# Reading a nanobody interface on a sulfurtransferase

The starting design is a nanobody that sits mainly against a helical face of its target, a sulfurtransferase from Blochmannia.

Target: MNQDKTNIITDLNGYLINTQDWNEKIAIKLAQSEGIILNSIHWKIIYFVRMFYQEYSMFPKIQTLINIIATQHNQKKGNSRYLIQLFPKKSVAQQIAKIAGLPKPKKCL

Starting binder: QVQLQESGGGLVQPGGSLRLSCAASGTILSDMGHGWYRQAPGKERELVASIFSRGVTIYAESVEGRFTISRDNVKNTLYLQMNSLKPEDTAMYYCRDYLTRSWGQGTQVTVSS

A model of the two together, with the target as the first chain:
């Protein structure tokens, strides 16, 4: 078994303690712990929410994420059902924030 | 510290094309990425396009299919290819480095009917 020297330090709820440690390797591991293999649409959402948080210090509304999918990929995929398929756990916003290395969203979804 | 300098703006007729450049110094491309924004008179600055690692790009709906964001890591330069320009694209265009939160000074694009 290869030991990975990358240490991922999260709180008890799975949020990265130091958000500045985030990188793509960490994102892949955080997604794996959530049962997700990241695809190109996942990455678009992850990078968007990280940029949005950097710009506005807040997590974007779920409708904004739906619109990004509709604009970038396909109108059929631009809906809440598809977003839940990408991030299937109880709170889509919380799951995205965990994988993107962002703080827990202020709105408990 | 990053310094950003936009260029390539100008006056163009509807249906025309322009290619904007943003030369960056003092930074390397990061996971936070870069973007182009624009601000029309009397309006708030709005996102036009972003580019991140892994070839990930995001476009505003109003420019999807007409504009293409790209970058040249050797020249440390961000580009915005603008095709099929419309009068509503008239604005001051700014590049942004998301890591340092830096703006350039802008380059004016005017699409006259």
């Amino acid at each position: 078994m290869n030991q990975d020297k990358t240490n991922i330090i999260t709180d008890l709820n799975g949020y990265l303690i130091n958000t500045q440690d985030w990188n793509e390797k960490i994102a892949i591991k955080l997604a794996q712990s959530e049962g997700i293999i990241l695809n190109s649409i996942h990455w678009k959402i992850i990078y968007f929410v990280r940029m949005f948080y950097q710009e506005y210090s807040m997590f974007p509304k779920i409708q904004t994420l739906i619109n990004i999918i509709a604009t970038q990929h396909n109108q059929k995929k631009g809906n809440s059902r598809y977003l839940i398929q990408l991030f299937p756990k109880k709170s889509v916003a919380q799951q995205i924030a965990k994988i993107a290395g962002l703080p827990k969203p202020k709105k408990c979804l | 510290q990053v310094q950003l300098q936009e260029s390539g703006g100008g006056l163009v007729q509807p249906g025309g094309s322009l290619r904007l450049s943003c030369a960056a110094s003092g930074t390397i491309l990061s996971d936070m990425g870069h973007g182009w924004y624009r601000q029309a008179p009397g309006k708030e600055r709005e996102l036009v396009a972003s580019i991140f690692s892994r070839g990930v790009t995001i476009y505003a709906e109003s420019v999807e299919g007409r504009f293409t964001i790209s970058r040249d890591n050797v020249k440390n330069t961000l580009y915005l290819q603008m095709n099929s320009l419309k009068p509503e694209d008239t604005a001051m265009y700014y590049c942004r480095d998301y890591l340092t939160r830096s703006w350039g000074q802008g380059t004016q694009v005017t699409v006259s009917s």

Numbering runs sequentially along each chain, without an antibody scheme. Every structure and every effect on binding here is computed, not measured.

In the binder's CDR2 loop, Phe52, Val56 and Ile58 cover the target's Lys44, Tyr47, Phe48 and Met51, while Arg54 forms a salt bridge with the target's Glu24. From CDR3, Arg96 and Tyr98 meet the target's Glu55. Each round mutates the template, meaning the best binder so far, and is compared with it.

## Round 1: Gly31 and Met99

What comes of glycine in place of Asp31, near the target's like-charged Glu24, and methionine in place of Leu99, which grazes the target's Gln54?

Computed binding goes down, so the template stays. Gly31 finds no stable contact, and Met99 still only grazes Gln54. Glycine may loosen CDR1, offsetting any relief from repulsion, but either mutation could be responsible.

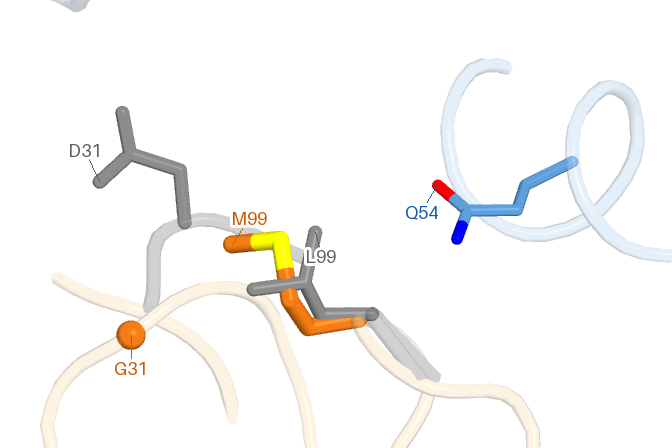
Gly31 and Met99 near the target's Gln54, with the old binder overlaid on the new pose; old side chains are gray, new ones orange and target residues blue. Here and below, any dashes link polar atoms that lie close in one sampled model; a bond that most other predictions lack is treated as absent in the text.

## Round 2: Gly53

Ser53 lightly brushes the target's Glu24 and Tyr47. Does glycine in its place matter?

Computed binding is about the same, and the template is kept. Gly53 brushes the same residues, suggesting that the serine hydroxyl contributes little.

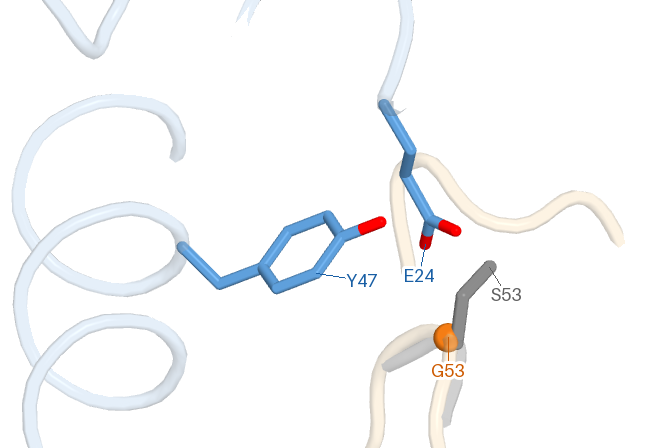
Glycine in place of Ser53, with the target's Glu24 and Tyr47.

## Round 3: Lys53

How about lysine in place of the same lightly touching Ser53?

The calculation favors it, and it enters the template. Lys53 hardly touches the target's Glu24 and Tyr47 either, and the binder's Thr57 and Tyr59 lose backbone hydrogen bonds. The contacts do not explain the gain, though positive charge near Glu24 may help.

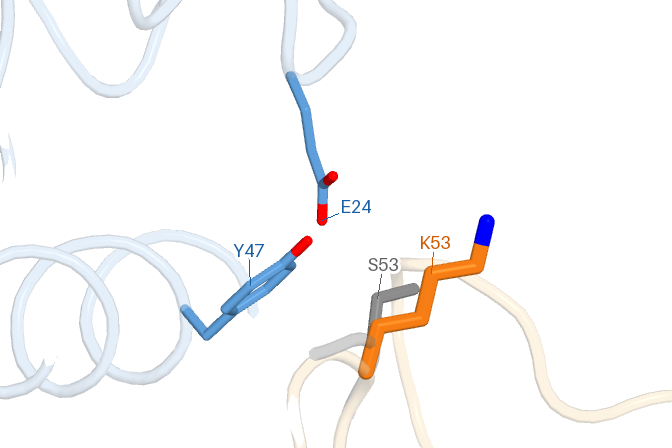
Lysine in place of Ser53, with the target's Glu24 and Tyr47.

## Round 4: Phe32 and Phe54

Met32 rests on the target's Arg50 and Gln54, and Arg54 on its Glu24 and Trp43. What does phenylalanine in place of each do?

The pair is expected to hurt and is dropped. Phe32 additionally reaches the target's Met51, while Phe54 touches only Glu24, whose salt bridge passes to the binder's Lys53. Lost packing on Trp43 may be the cost.

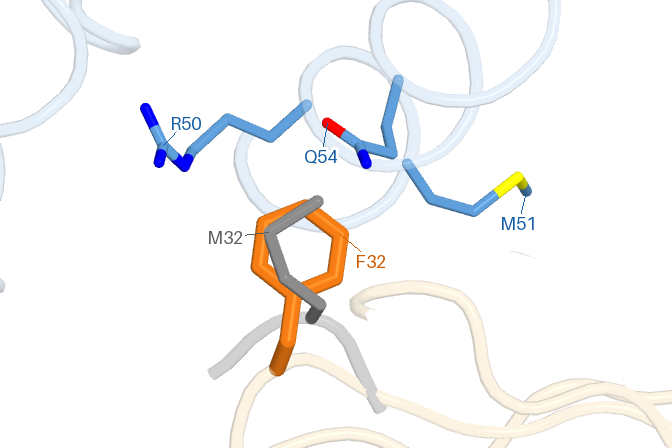
Phenylalanine in place of Met32, with the target's Arg50, Met51 and Gln54.

## Round 5: Tyr54 and His98

Tyr98 lies against the target's Met51 and Glu55, with a backbone hydrogen bond to Gln54. What follows from histidine in its place, plus tyrosine in place of Arg54, the partner of the target's Glu24 and Trp43?

Computed binding falls sharply, and neither is kept. No reliable pose emerges, perhaps because two separate anchors change at once.

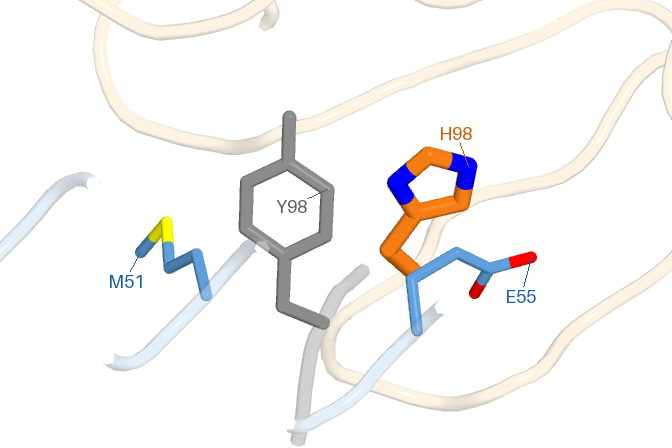
Histidine in place of Tyr98, with the target's Met51 and Glu55.

## Round 6: Ser31 and Lys59

What about serine in place of Asp31, still near the target's Glu24, and lysine in place of Tyr59, which skims the target's Thr71 and Gln72?

Together they are predicted to boost binding, and both join the template. Ser31 settles against the target's Tyr47, and backbone hydrogen bonds return from Lys59 to Gln72 and from Thr57 to the target's Lys44. The binder's Arg54 loses its salt bridge. Removing a repelling charge without resorting to glycine plausibly helps, though the credit cannot be divided.

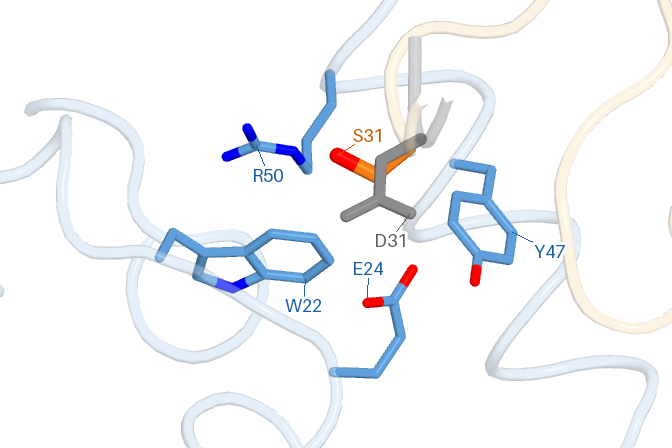
Serine in place of Asp31, with the target's Trp22, Glu24, Tyr47 and Arg50.

## Round 7: Pro98

How does proline fare in place of Tyr98, which contacts the target's Met51, Gln54 and Glu55?

It is strongly disfavored by the calculation and set aside. Pro98 retains only a faint touch on Gln54, and CDR2 loses contacts too. Proline lacks both the broad ring and a backbone NH, and may distort the loop.

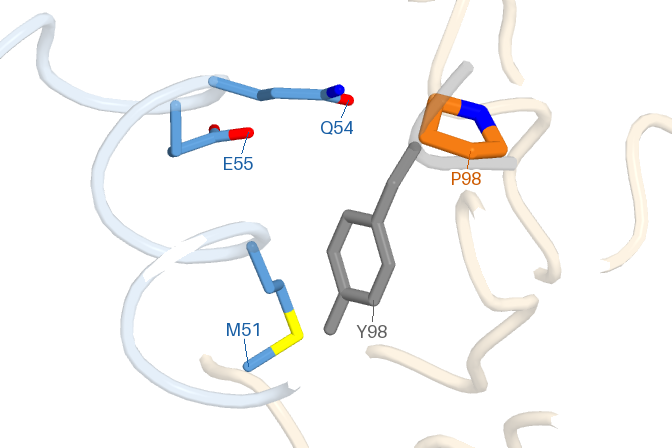
Proline in place of Tyr98, with the target's Met51, Gln54 and Glu55.

## Round 8: Trp53 and Leu54

Lys53 now leans on the target's Tyr47, and Arg54 on its Trp43 and Tyr47. What happens with tryptophan in place of Lys53 and leucine in place of Arg54?

Computed binding drops steeply, leaving the template unchanged. The binder's placement becomes uncertain. Tryptophan may crowd the site, and the pair removes two positive charges near the target's Glu24.

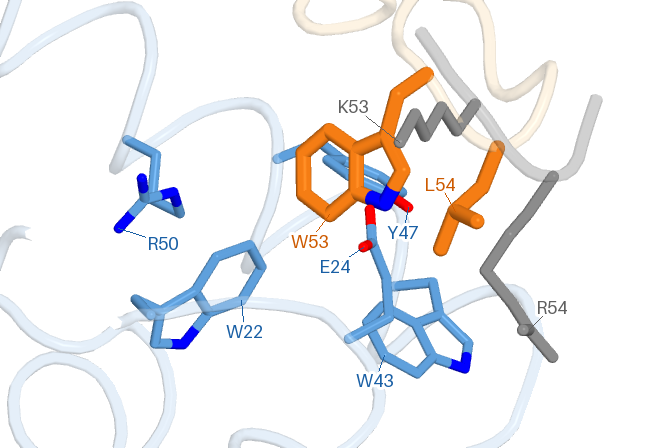
Trp53 and Leu54 overlaid on the template's pose, with the target's Trp22, Glu24, Trp43, Tyr47 and Arg50.

## Round 9: Arg31 and Trp98

Ser31 touches the target's Tyr47, and Tyr98 covers its Met51 and Glu55. What is the effect of arginine in place of Ser31 and tryptophan in place of Tyr98?

The combination is computed to be highly unfavorable and is discarded. It yields no trustworthy pose; either larger side chain might be too bulky.

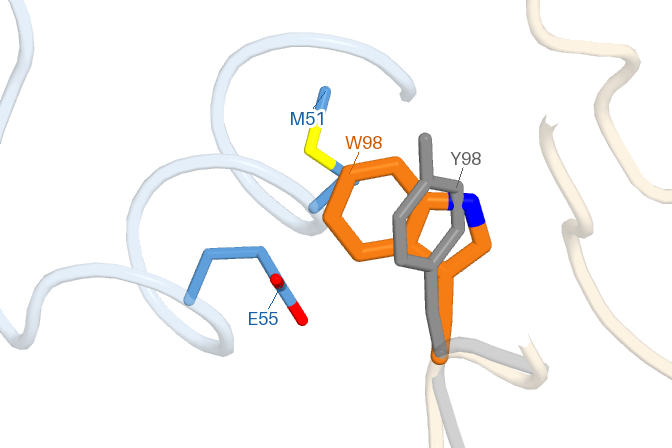
Tryptophan in place of Tyr98, overlaid on the template's pose, with the target's Met51 and Glu55.

## Round 10: Ala98

And alanine in place of Tyr98, against the target's Met51 and Glu55?

This is predicted to diminish binding greatly, so tyrosine stays. No dependable pose is found. Alanine can still make backbone hydrogen bonds, so this single mutation suggests that the tyrosine side chain itself matters.

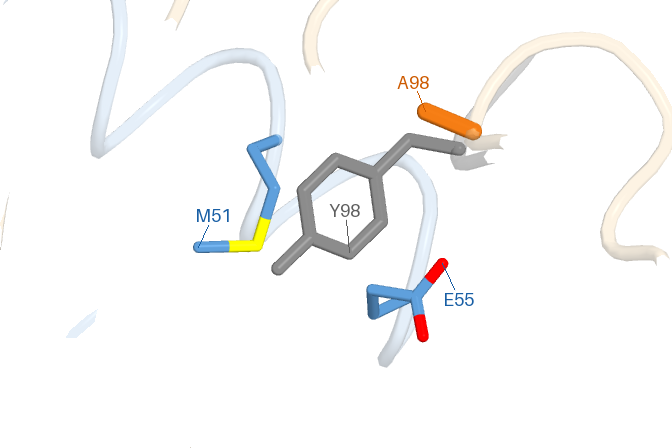
Alanine in place of Tyr98, overlaid on the template's pose, with the target's Met51 and Glu55.

## Round 11: Leu54 and Leu58

Arg54 lies on the target's Trp43 and Tyr47, and Ile58 on its Lys44, Phe48 and Ile68. What does leucine in place of each bring?

Computed binding goes up, making this the template. Leu54 keeps both aromatic contacts and adds the target's Glu24, while Leu58 trades Ile68 for Gln72. The binder's Lys53 shifts onto Glu24, and Ser31 hydrogen-bonds to it.

With the salt bridge already gone, a compact hydrophobic side chain may suit those rings better than arginine. Leu54 also appears in round 8, which casts suspicion on Trp53, although Leu58 could account for the difference.

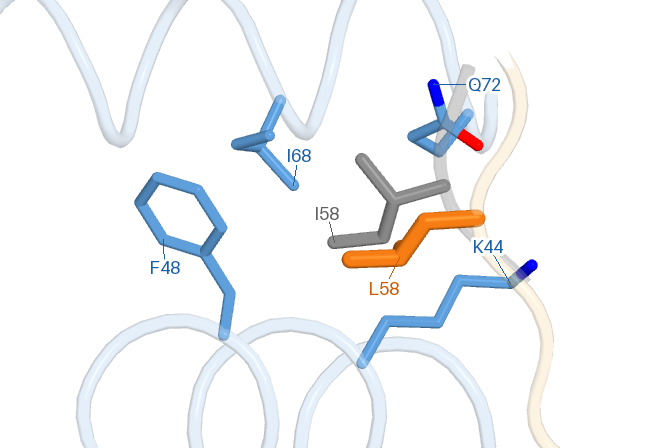
Leucine in place of Ile58, with the target's Lys44, Phe48, Ile68 and Gln72.

## Round 12: Leu101

Arg101 now hydrogen-bonds to the backbone of the target's Gln54. What does leucine in its place do?

It is expected to hurt badly and is not adopted. The pose becomes unreliable. Leucine's side chain cannot donate that hydrogen bond, and losing positive charge near the target's Glu55 may add to the cost.

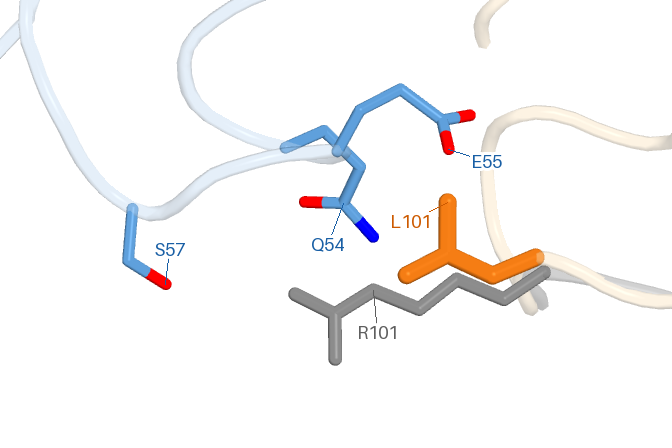
Leucine in place of Arg101, overlaid on the template's pose, with the target's Gln54, Glu55 and Ser57.

## Round 13: Ile56 and Ser96

Val56 nestles against the target's Lys44 and Tyr47, and Arg96 forms a salt bridge with its Glu55. How do isoleucine in place of Val56 and serine in place of Arg96 fare?

The calculation heavily disfavors them, and the template stands. No clear pose results. The missing charge pair is a likely cause, though isoleucine's extra carbon may also crowd the interface.

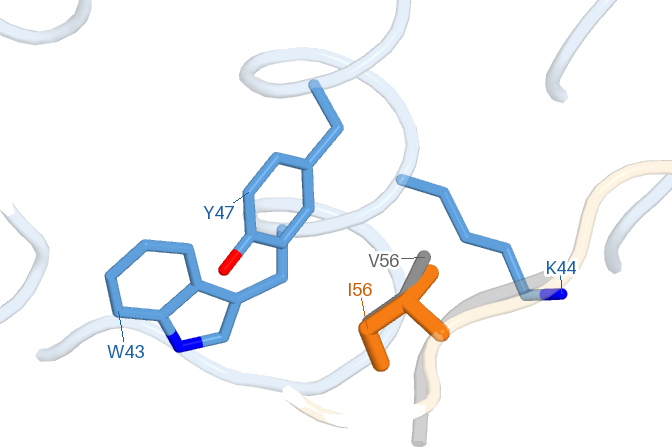
Isoleucine in place of Val56, overlaid on the template's pose, with the target's Trp43, Lys44 and Tyr47.

## Round 14: Pro31 and Asn96

Ser31 now touches the target's Trp22 and hydrogen-bonds to Glu24. What about proline in its place, with asparagine in place of Arg96, the partner of the target's Glu55?

Computed binding plunges, and both are dropped. Without a credible pose the cause is uncertain, but proline cannot donate a hydrogen bond and asparagine cannot form a salt bridge.

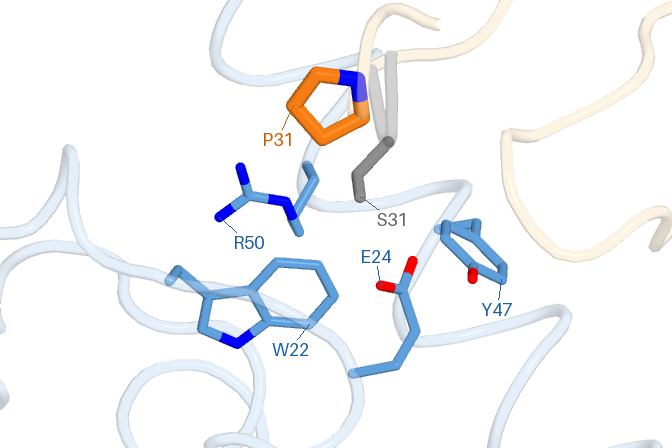
Proline in place of Ser31, overlaid on the template's pose, with the target's Trp22, Glu24, Tyr47 and Arg50.

## Round 15: Tyr52 and Asn54

Phe52 sits on the target's Tyr47 and Met51, and Leu54 on its Glu24, Trp43 and Tyr47. What follows from tyrosine in place of Phe52 and asparagine in place of Leu54?

A large loss of binding is predicted, so the template remains. The binder has no settled placement. Both mutations bring polar groups to a largely hydrophobic patch, where burying them may be costly.

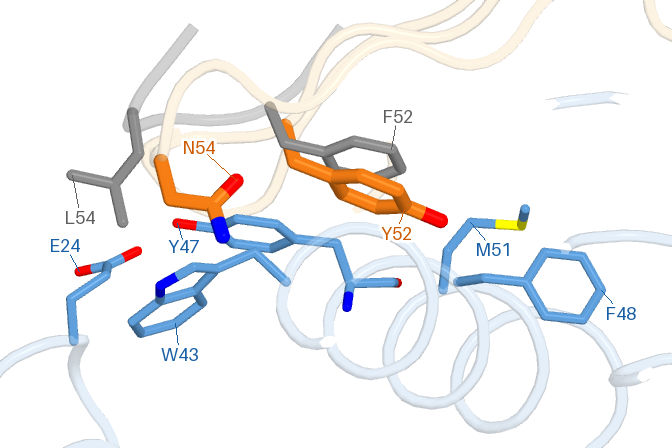
Tyr52 and Asn54 overlaid on the template's pose, with the target's Glu24, Trp43, Tyr47, Phe48 and Met51.

## Round 16: Val31 and Phe54

Ser31 and Leu54 both contact the target's Glu24, alongside Trp22 and Trp43 respectively. What comes of valine in place of Ser31 and phenylalanine in place of Leu54?

They are computed to be very unfavorable and are left out. The pose is again unresolved. Valine lacks serine's hydroxyl, and a rigid ring may fit less well than leucine.

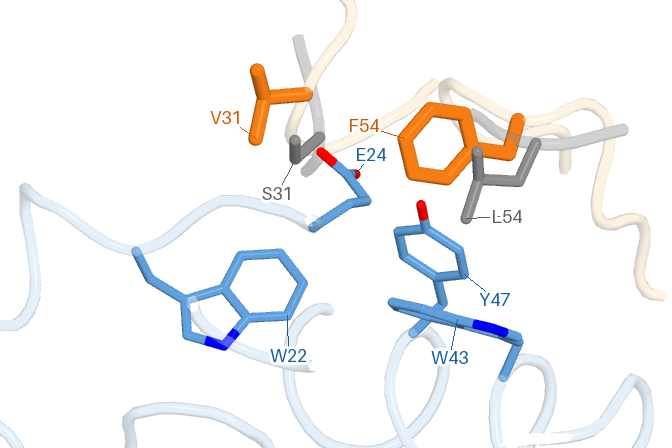
Val31 and Phe54 overlaid on the template's pose, with the target's Trp22, Glu24, Trp43 and Tyr47.

## The resulting design

The best design is the template from round 11, carrying Ser31, Lys53, Leu54, Leu58 and Lys59. Its computed binding is far better than the starting design's, and its interface is predicted with confidence.

Final binder: QVQLQESGGGLVQPGGSLRLSCAASGTILSSMGHGWYRQAPGKERELVASIFKLGVTLKAESVEGRFTISRDNVKNTLYLQMNSLKPEDTAMYYCRDYLTRSWGQGTQVTVSS

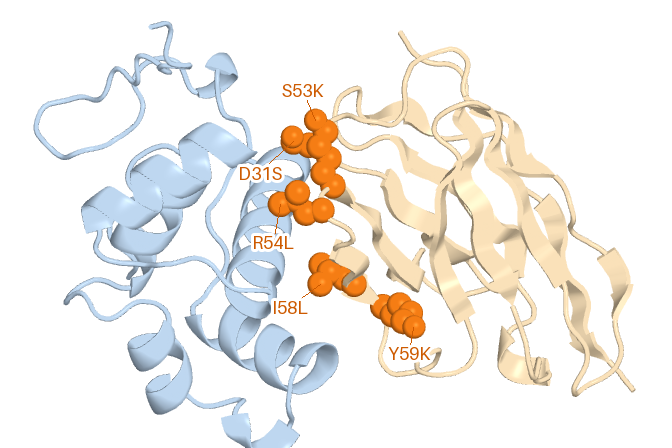
The whole final complex, with the target pale blue, the binder pale orange and side chains that differ from the start as orange spheres.

## What this target wants

The predictions favor hydrophobic CDR2 side chains (Phe52, Leu54, Val56 and Leu58) over the target's Trp43, Lys44, Tyr47, Phe48 and Met51, with backbone hydrogen bonds from binder positions 57 and 59. Near the target's Glu24, they favor a small, neutral hydrogen bonder at binder position 31 and lysine at 53.

Around the target's Gln54 and Glu55, they favor keeping the binder's Tyr98 and Arg101, both supported by single mutations, and probably Arg96 for its salt bridge.

The clearest things to avoid are removing the ring at 98 and the arginine at 101. The calculations also disfavor aromatic residues at 53 or 54, added polarity at 52 and 54, and neutral residues at 96, though that evidence comes only from paired mutations.